The target was a cupin from Synechococcaceae.

Target sequence: MNHNLHQAEDLVQLFINMLQPGTYVRPHRHVRSGKGSGFECFVVLQGAVGLLLMNQEGEITQKECLDAGGPLRGIELAENQVHTLVALEDDTVIFELKQGPYQPASDKDFLPGFPVELTPEARDQERRWRDLFRPSGDN

Starting minibinder sequence: SLKYDYIVEIQGSKKEALKMLDLAIKFFKELNEKFPSEDIEDLIEALEIIREKVAESETDEPQKFRVTV

Predicted structure:
């Protein structure tokens, strides 16, 4: 095994995005075989994100609030973990890091059975997910 | 020694991209101060190179970069 943290075959994919409440992200995962089964890391640089983890049937198995002010600012996900996220604050900025060969997010990793982007169904779905992170009182 | 290749996708206008890059650079510089790492130093260098390219760019369309450090 190579003990060097850098290898010629290593690619690091970085996404830096701003999201708003109402932005719909299709549930997805990234699947790689062999060495490509590296981690995926999310960090919230500004604002707050509601992260939803799902099983292959699209059932929510875990939710996490990530907040730039803490206490939880980021999370590491296994590449096979189906997930989505919603912005909980205006102008939320996320940094996403993945190791391995480049693979566009719109590729075949999307979980079936969820709306396509830019449809009324997608807007309704995002609203339902975002409501899972609302405090019980109306504020 | 070998270096990482970074493929970076940044969404938004030039102004938004610069702000987001500044947030990322600040975060990783602070992280590197607490937990020094050559990998984090390489990441910071890559982000700073990309920030310079964005600042010099005349387009407001989303951009994708490949950087080796």
């Amino acid at each position: 095994m190579n003990h060097n943290l850098h290898q010629a075959e290593d690619l690091v994919q970085l996404f830096i995005n701003m999201l708003q409440p109402g932005t719909y992200v299709r549930p997805h995962r990234h699947v790689r075989s062999g060495k490509g089964s590296g981690f995926e890391c999310f960090v919230v640089l500004q604002g707050a994100v509601g992260l939803l983890l799902m099983n292959q049937e699209g059932e929510i198995t875990q939710k996490e609030c990530l907040d730039a002010g803490g206490p939880l600012r980021g999370i590491e996900l296994a590449e096979n973990q189906v997930h989505t996220l919603v912005a909980l604050e205006d102008d939320t900025v996320i940094f996403e890091l993945k190791q391995g060969p480049y693979q566009p997010a719109s590729d075949k990793d999307f979980l079936p059975g969820f709306p396509v982007e830019l449809t009324p169904e997608a807007r309704d779905q995002e609203r339902r997910w975002r409501d899972l992170f609302r405090p019980s009182g109306d504020n | 020694s070998l270096k990482y290749d970074y493929i970076v996708e940044i969404q938004g206008s030039k102004k938004e991209a610069l702000k987001m890059l500044d947030l990322a650079i600040k975060f990783f510089k602070e992280l590197n101060e607490k937990f020094p790492s050559e990998d984090i130093e390489d990441l910071i260098e890559a982000l700073e190179i990309i920030r310079e390219k964005v600042a010099e760019s005349e387009t407001d369309e989303p951009q994708k970069f490949r950087v080796t450090v």

All structures and binding outcomes described here were computed, and none was measured.

## Step 1

Binder Tyr4 to Lys and Ile7 to Ser were together predicted to strengthen binding, and the variant became the working design. Loop residue Tyr4 had rested against target Asp10 and Val12, whereas Lys4 made no steady contact. In the binder's first strand, Ser7 kept the backbone hydrogen bonds to target Val12 and Leu14 but lost the isoleucine's packing against Leu11 and Tyr102. Binder Leu21 newly reached target Ile16, but the contacts, mostly losses, did not readily explain the gain.

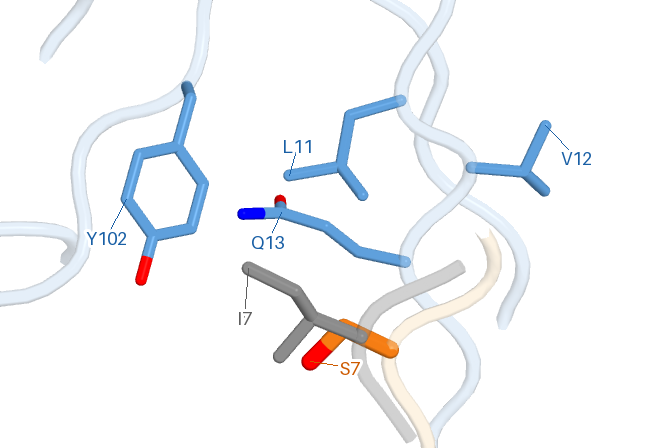
Binder Ile7 (gray) to Ser (orange), with target Leu11, Val12, Gln13 and Tyr102 in blue. Dashes in these pictures mark polar contacts in a single prediction; the discussion ignores those that don't recur across predictions.

## Step 2

Binder Asp5 to Glu and Lys19 to Arg left predicted affinity essentially unchanged and were not kept. Strand position 5 remained backbone-bonded to target Val12 and exchanged contact with His6 for Gln7 and Leu11. In the first helix, Arg19 added a hydrogen bond to target Gln46, while binder Met20 lost contact with target Asn17. These changes may have offset one another.

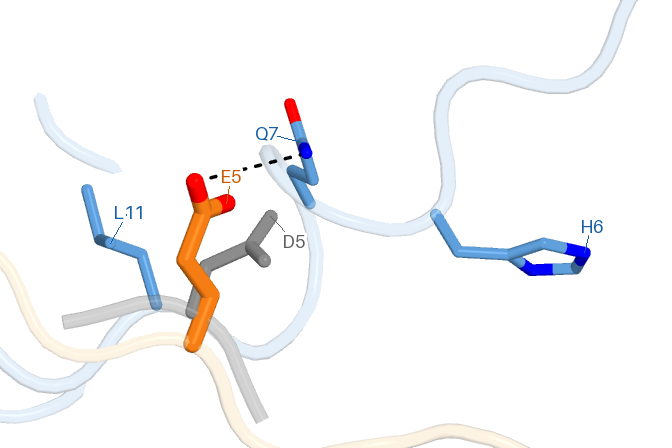
Binder Asp5 to Glu, with target His6, Gln7 and Leu11.

## Step 3

With binder Lys3 to Leu, Tyr6 to Phe, Glu9 to Lys and Phe28 to Val, predicted affinity fell sharply. Position 3 had no steady contact in either form, Lys9 preserved the glutamate's contacts, and Val28 still met target Phe95. However, Phe6 lost target Leu14, and binder Gln11 lost its backbone bond to target Ile16. Looser strand pairing and a smaller side chain against Phe95 may both have contributed, and the variant was discarded.

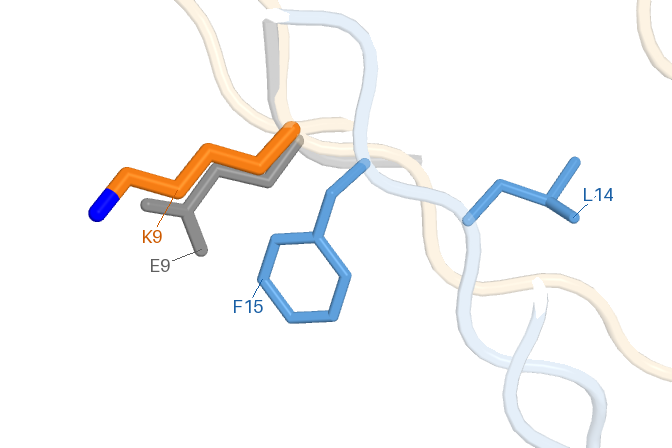
Binder Glu9 to Lys, with target Leu14 and Phe15.

## Step 4

For binder Gln11 to Ser and Lys34 to Ala, the predicted effect was positive, and both substitutions were carried forward. Ser11 retained the backbone bond to target Ile16 and added a hydrogen bond to Asn17, while binder Ile10 settled against target Ile16. Helix position 34 made no steady contact before or after. The likelier contributor was therefore the serine, whose short side chain holds a hydroxyl close to the paired strands.

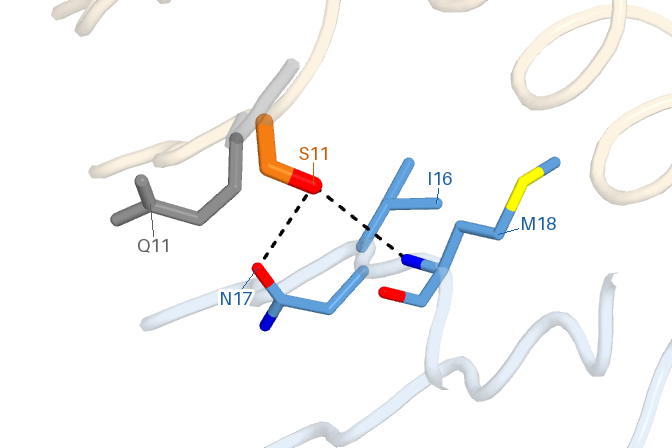
Binder Gln11 to Ser, with target Ile16, Asn17 and Met18.

## Step 5

A binder carrying Asp5 to Glu, Ile10 to Met, Ala24 to Asn and Phe28 to Ile was far inferior by the score. It could not be placed reliably on the target, so its contacts were unknown. In the working design, Ile10 lay against target Ile16, and both Ala24 and Phe28 met target Phe95. A larger, polar asparagine beside that ring was one plausible liability, although no substitution was tested alone.

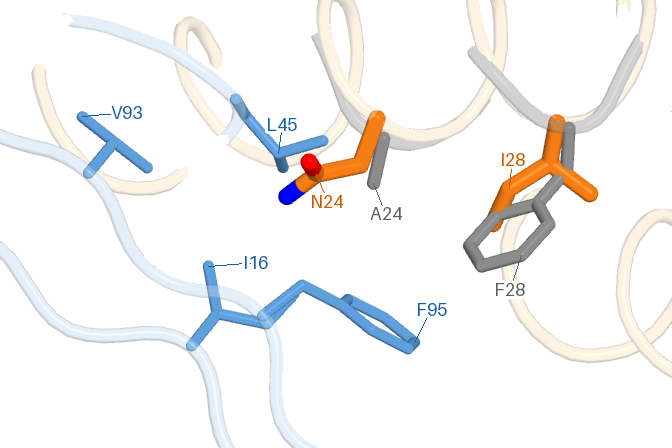
Binder Ala24 to Asn and Phe28 to Ile, overlaid on the earlier design's pose, with target Ile16, Leu45, Val93 and Phe95.

## Step 6

Binder Ile10 to Val and Ser11 to Gln were predicted to diminish binding greatly. Valine, one carbon smaller, only grazed target Ile16. Gln11 kept its backbone bond to that residue but lacked the serine's hydrogen bond to target Asn17. This end of the strand thus lost both nonpolar packing and a polar interaction, either of which could have mattered.

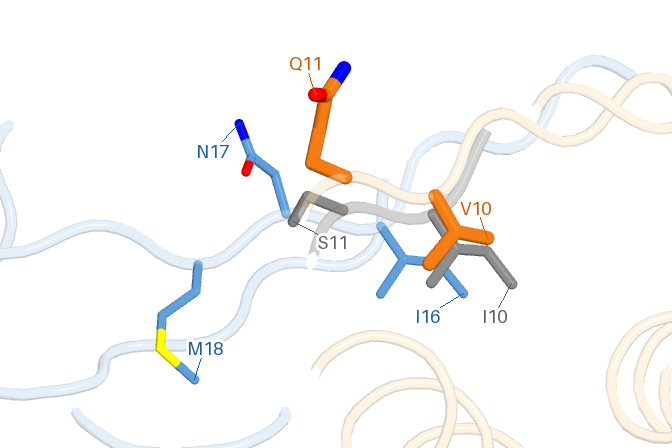
Binder Ser11 to Gln and Ile10 to Val, with target Ile16, Asn17 and Met18.

## Step 7

Pairing binder Ser11 to Gln with Met20 to Ala had a strongly negative predicted effect. From the first helix, the long, flexible Met20 had spanned target Ile16, Asn17, Met18 and Val93, a largely nonpolar patch that alanine scarcely reached. The hydrogen bond from position 11 to target Asn17 also disappeared again, so the cost could not be assigned to the alanine alone.

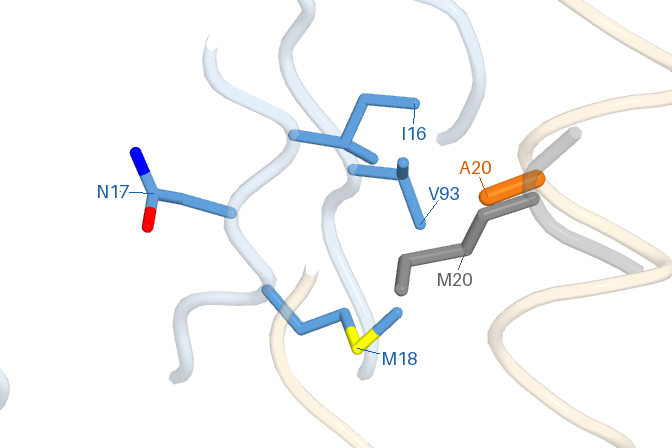
Binder Met20 to Ala, with target Ile16, Asn17, Met18 and Val93.

## Step 8

After binder Tyr6 to Met, Ser7 to Leu, Glu9 to Val and Phe28 to Leu, predicted affinity fell steeply. The backbone bonds at positions 7 and 9 survived, but Met6 lost target Leu14 and Leu7 lost target Gln13. Although Leu28 still touched target Phe95, Leu43 and Leu47 in the binder's second helix no longer did. Intact strand pairing apparently could not compensate for disturbed side-chain packing.

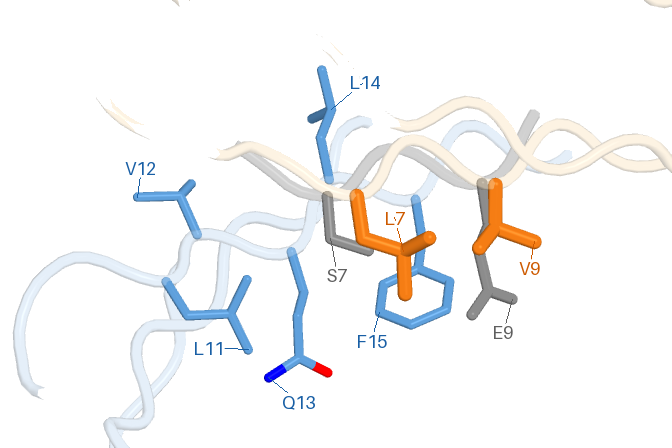
Binder Ser7 to Leu and Glu9 to Val, with target Leu11 through Phe15.

## Step 9

Binder Asp5 to Glu, Glu9 to Ile, Ser13 to Thr and Lys19 to Arg were predicted to boost binding, and all four entered the working design. Glu5 kept the backbone bond to target Val12, added another to Asp10, hydrogen-bonded to His6 and leaned on Leu11. Ile9 made the same contacts as the glutamate, but offered target Phe15 a nonpolar side chain of a kind that favors strands. Loop residue Thr13 had no steady contact, and Arg19 only brushed target Gln46.

The substitutions at positions 5 and 19 had been neutral together in step 2, which hinted at a role for Ile9. However, Glu5 made different contacts here, so the credit remained uncertain.

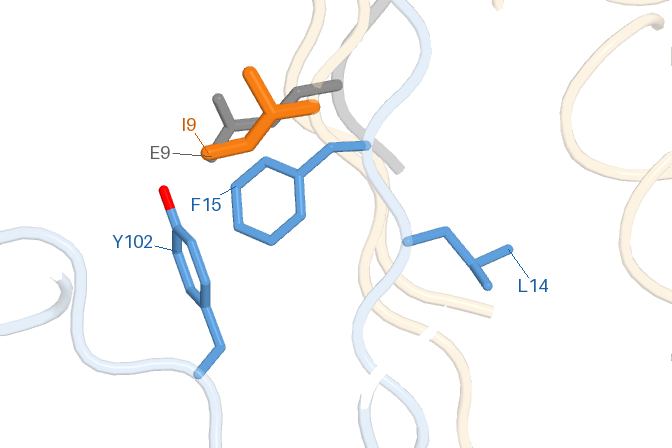
Binder Glu9 to Ile, with target Leu14, Phe15 and Tyr102.

## Step 10

The binder with Tyr6 to Phe and Ser7 to Glu was inferior to the working design by the score. Phe6 kept target Val12 and added Leu14, and Glu7 gained a hydrogen bond to target Gln13, while binder Leu21 lost target Ile16. These contacts did not clearly account for the decline.

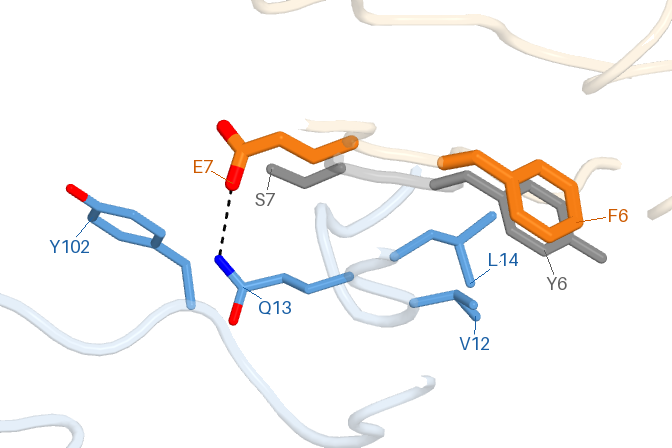
Binder Ser7 to Glu and Tyr6 to Phe, with target Val12, Gln13, Leu14 and Tyr102.

## Step 11

Binder Phe28 to Tyr and Leu43 to Ile were predicted to weaken binding substantially. Tyr28 still met target Phe95. Leu43 had packed against target Leu14 and Phe95, whereas Ile43 only skimmed Leu14 and Leu97, and binder Ile10 also lost target Ile16. The nonpolar surface beneath the helices seemed sensitive to an added hydroxyl, a shifted branch point, or both.

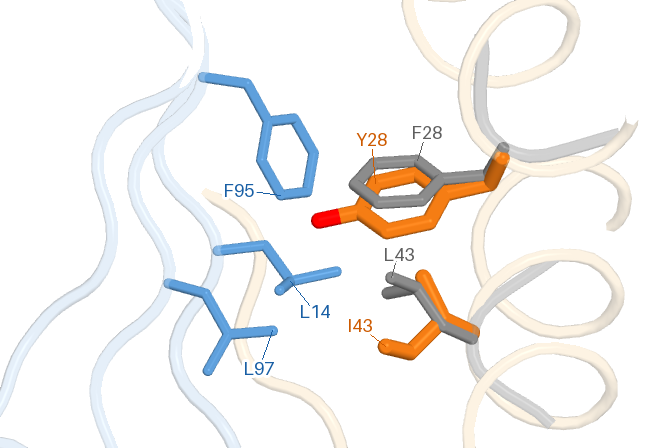
Binder Leu43 to Ile and Phe28 to Tyr, with target Leu14, Phe95 and Leu97.

## Step 12

For binder Glu5 to Tyr and Tyr6 to Met, the predicted effect was large and negative. Tyr5 lost the hydrogen bond to target His6 and the backbone bonds to Asp10 and Val12, leaving only marginal contact. Position 6 shifted from target Val12 to Leu14, and binder Lys4 also lost its contact with target Val12. The pattern suggested that the start of the strand had peeled away.

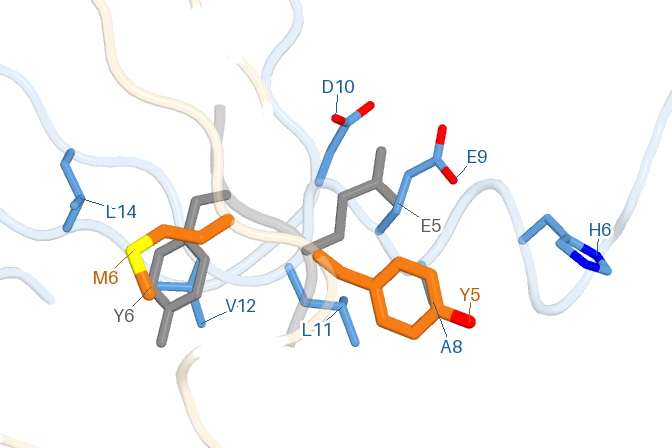
Binder Glu5 to Tyr and Tyr6 to Met, with target residues including His6, Asp10, Leu11, Val12 and Leu14.

## Step 13

Binder Tyr6 to Asn, Ser7 to Trp, Arg19 to Asn and Leu47 to Ile gave a variant far inferior by the score. No dependable bound arrangement emerged. Arg19 and Leu47 had been peripheral, whereas Tyr6 had covered target Val12 and Ser7 had paired with target Val12 and Leu14. The strand substitutions were therefore the more likely causes, perhaps through lost packing at position 6 and crowding at 7.

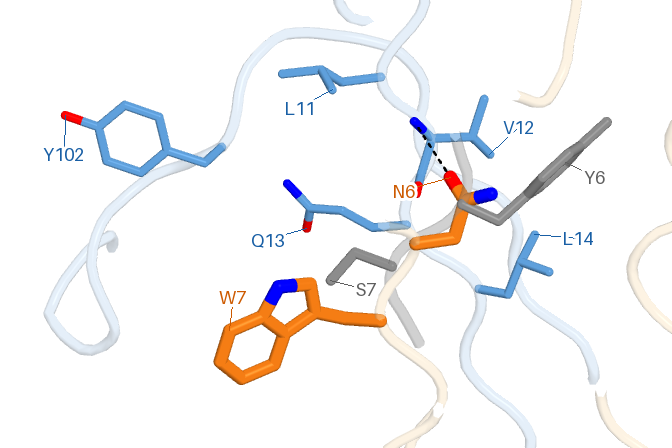
Binder Ser7 to Trp and Tyr6 to Asn, with target Leu11 through Leu14 and Tyr102.

## Step 14

With binder Glu5 to Lys, Leu21 to Ile, Leu23 to Ile and Leu47 to Ala, predicted affinity fell. Lys5 kept target Leu11 and Val12 but lost the bonds to His6 and Asp10. Ile21 hardly reached target Ile16, Ile23 retained target Leu45 but not Gln46 or Val93, and Ala47 lost the leucine's faint contacts. Both the strand and the first helix appeared less well seated.

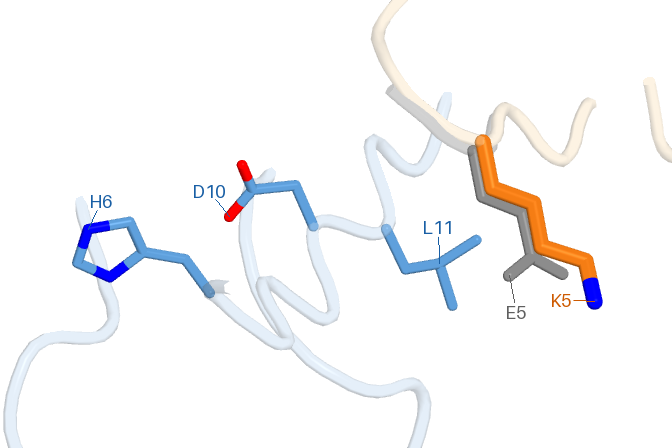
Binder Glu5 to Lys, with target His6, Asp10 and Leu11.

## Step 15

Binder Ser7 to Trp, Val8 to Ile, Met20 to Val and Leu47 to Tyr were predicted to diminish binding severely. The modelled complex was too uncertain for contacts to be assigned. Positions 7, 8 and 47 had all lain near target Leu14, so enlarging them may have crowded the interface. Valine also lacked the reach with which Met20 had bridged target Ile16, Met18 and Val93.

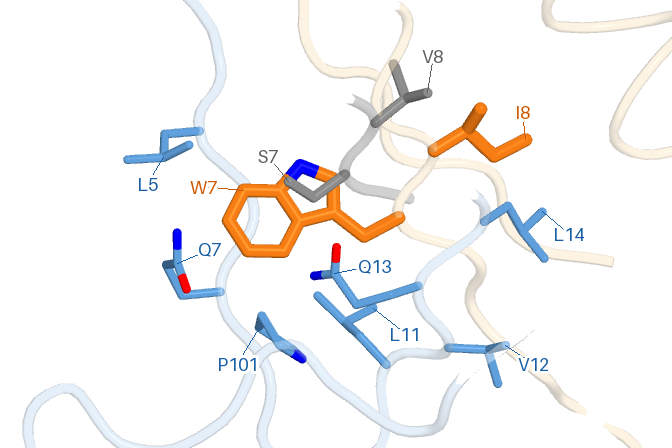
Binder Ser7 to Trp and Val8 to Ile, with target residues including Leu11 through Leu14 and Pro101.

## Step 16

Binder Phe27 to Asp and Ile50 to Arg had a strongly negative predicted effect. Phe27 had covered target Val43, Leu45 and Arg73. Asp27 kept target Leu45 and formed a salt bridge with Arg73, but lost Val43. In the second helix, Arg50 gave up a slight contact with target Leu14. The ion pair may have been a poor exchange for aromatic packing, and Arg50 may have disturbed the binder's own core.

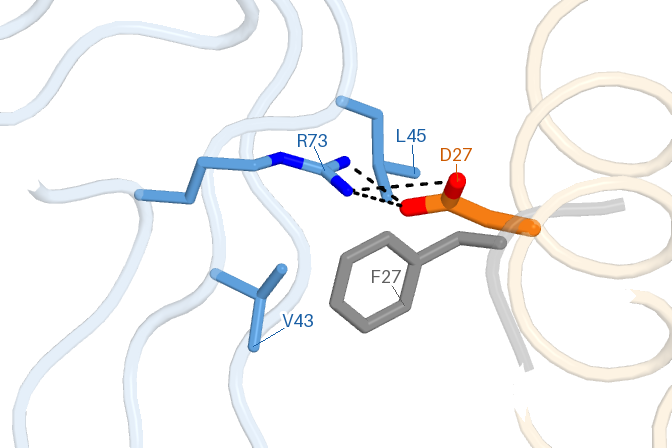
Binder Phe27 to Asp, with target Val43, Leu45 and Arg73.

## Step 17

With Glu5 to Lys, Ala24 to Gln, Ile50 to Val and Arg66 to Gln, the binder was far inferior by the score. Its position on the target was unresolved. Ile50 and second-strand Arg66 had made little or no contact. Lys5 may have forfeited the bonds to target His6 and Asp10, as in step 14, and glutamine may not have fitted where Ala24 met target Phe95.

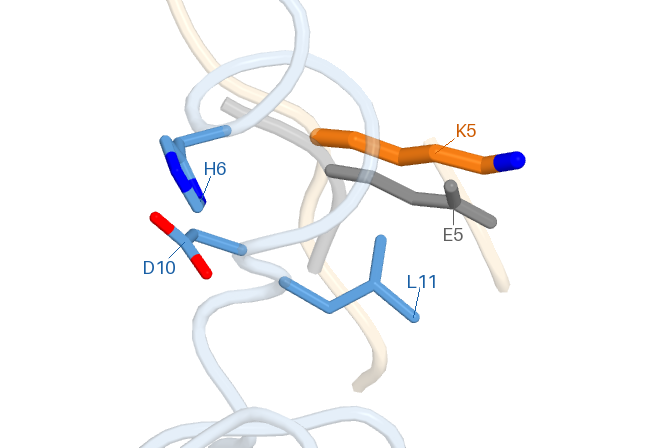
Binder Glu5 to Lys, shown beside target His6, Asp10 and Leu11.

## Resulting design

The working design from step 9 was the best overall, far superior to the start by the score and with a confidently predicted interface. It carried Tyr4 to Lys, Asp5 to Glu, Ile7 to Ser, Glu9 to Ile, Gln11 to Ser, Ser13 to Thr, Lys19 to Arg and Lys34 to Ala.

Final minibinder sequence: SLKKEYSVIISGTKKEALRMLDLAIKFFKELNEAFPSEDIEDLIEALEIIREKVAESETDEPQKFRVTV

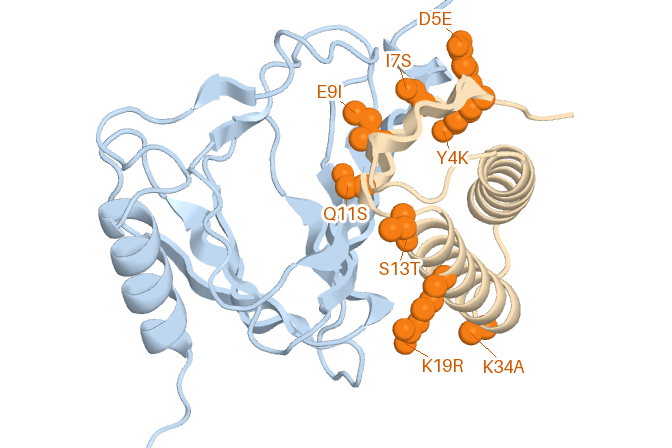
The final complex, with the target in pale blue, the binder in pale orange and side chains that differ from the start as orange spheres.

Because substitutions always came in groups, preferences at single positions remained inferences. The predictions favored a binder strand whose positions 5, 7, 9 and 11 paired through the backbone with target Asp10, Val12, Leu14 and Ile16. Its preferred side chains were glutamate at 5 for target His6, tyrosine at 6 over Val12, a small serine at 7, isoleucines at 9 and 10 against Phe15 and Ile16, and serine at 11 for a hydrogen bond to Asn17.

From the binder's helices, the predictions favored closely fitted nonpolar residues: Met20 across target Ile16, Met18 and Val93; Leu23 and Phe27 around target Leu45; and Ala24, Phe28 and Leu43 around target Phe95. They disfavored combinations that placed tryptophan at binder position 7, lysine or tyrosine at 5, glutamine at 11, a shorter residue at 20, a larger polar one at 24 or aspartate at 27, as well as those with even conservative replacements of Tyr6, Phe28 or Leu43.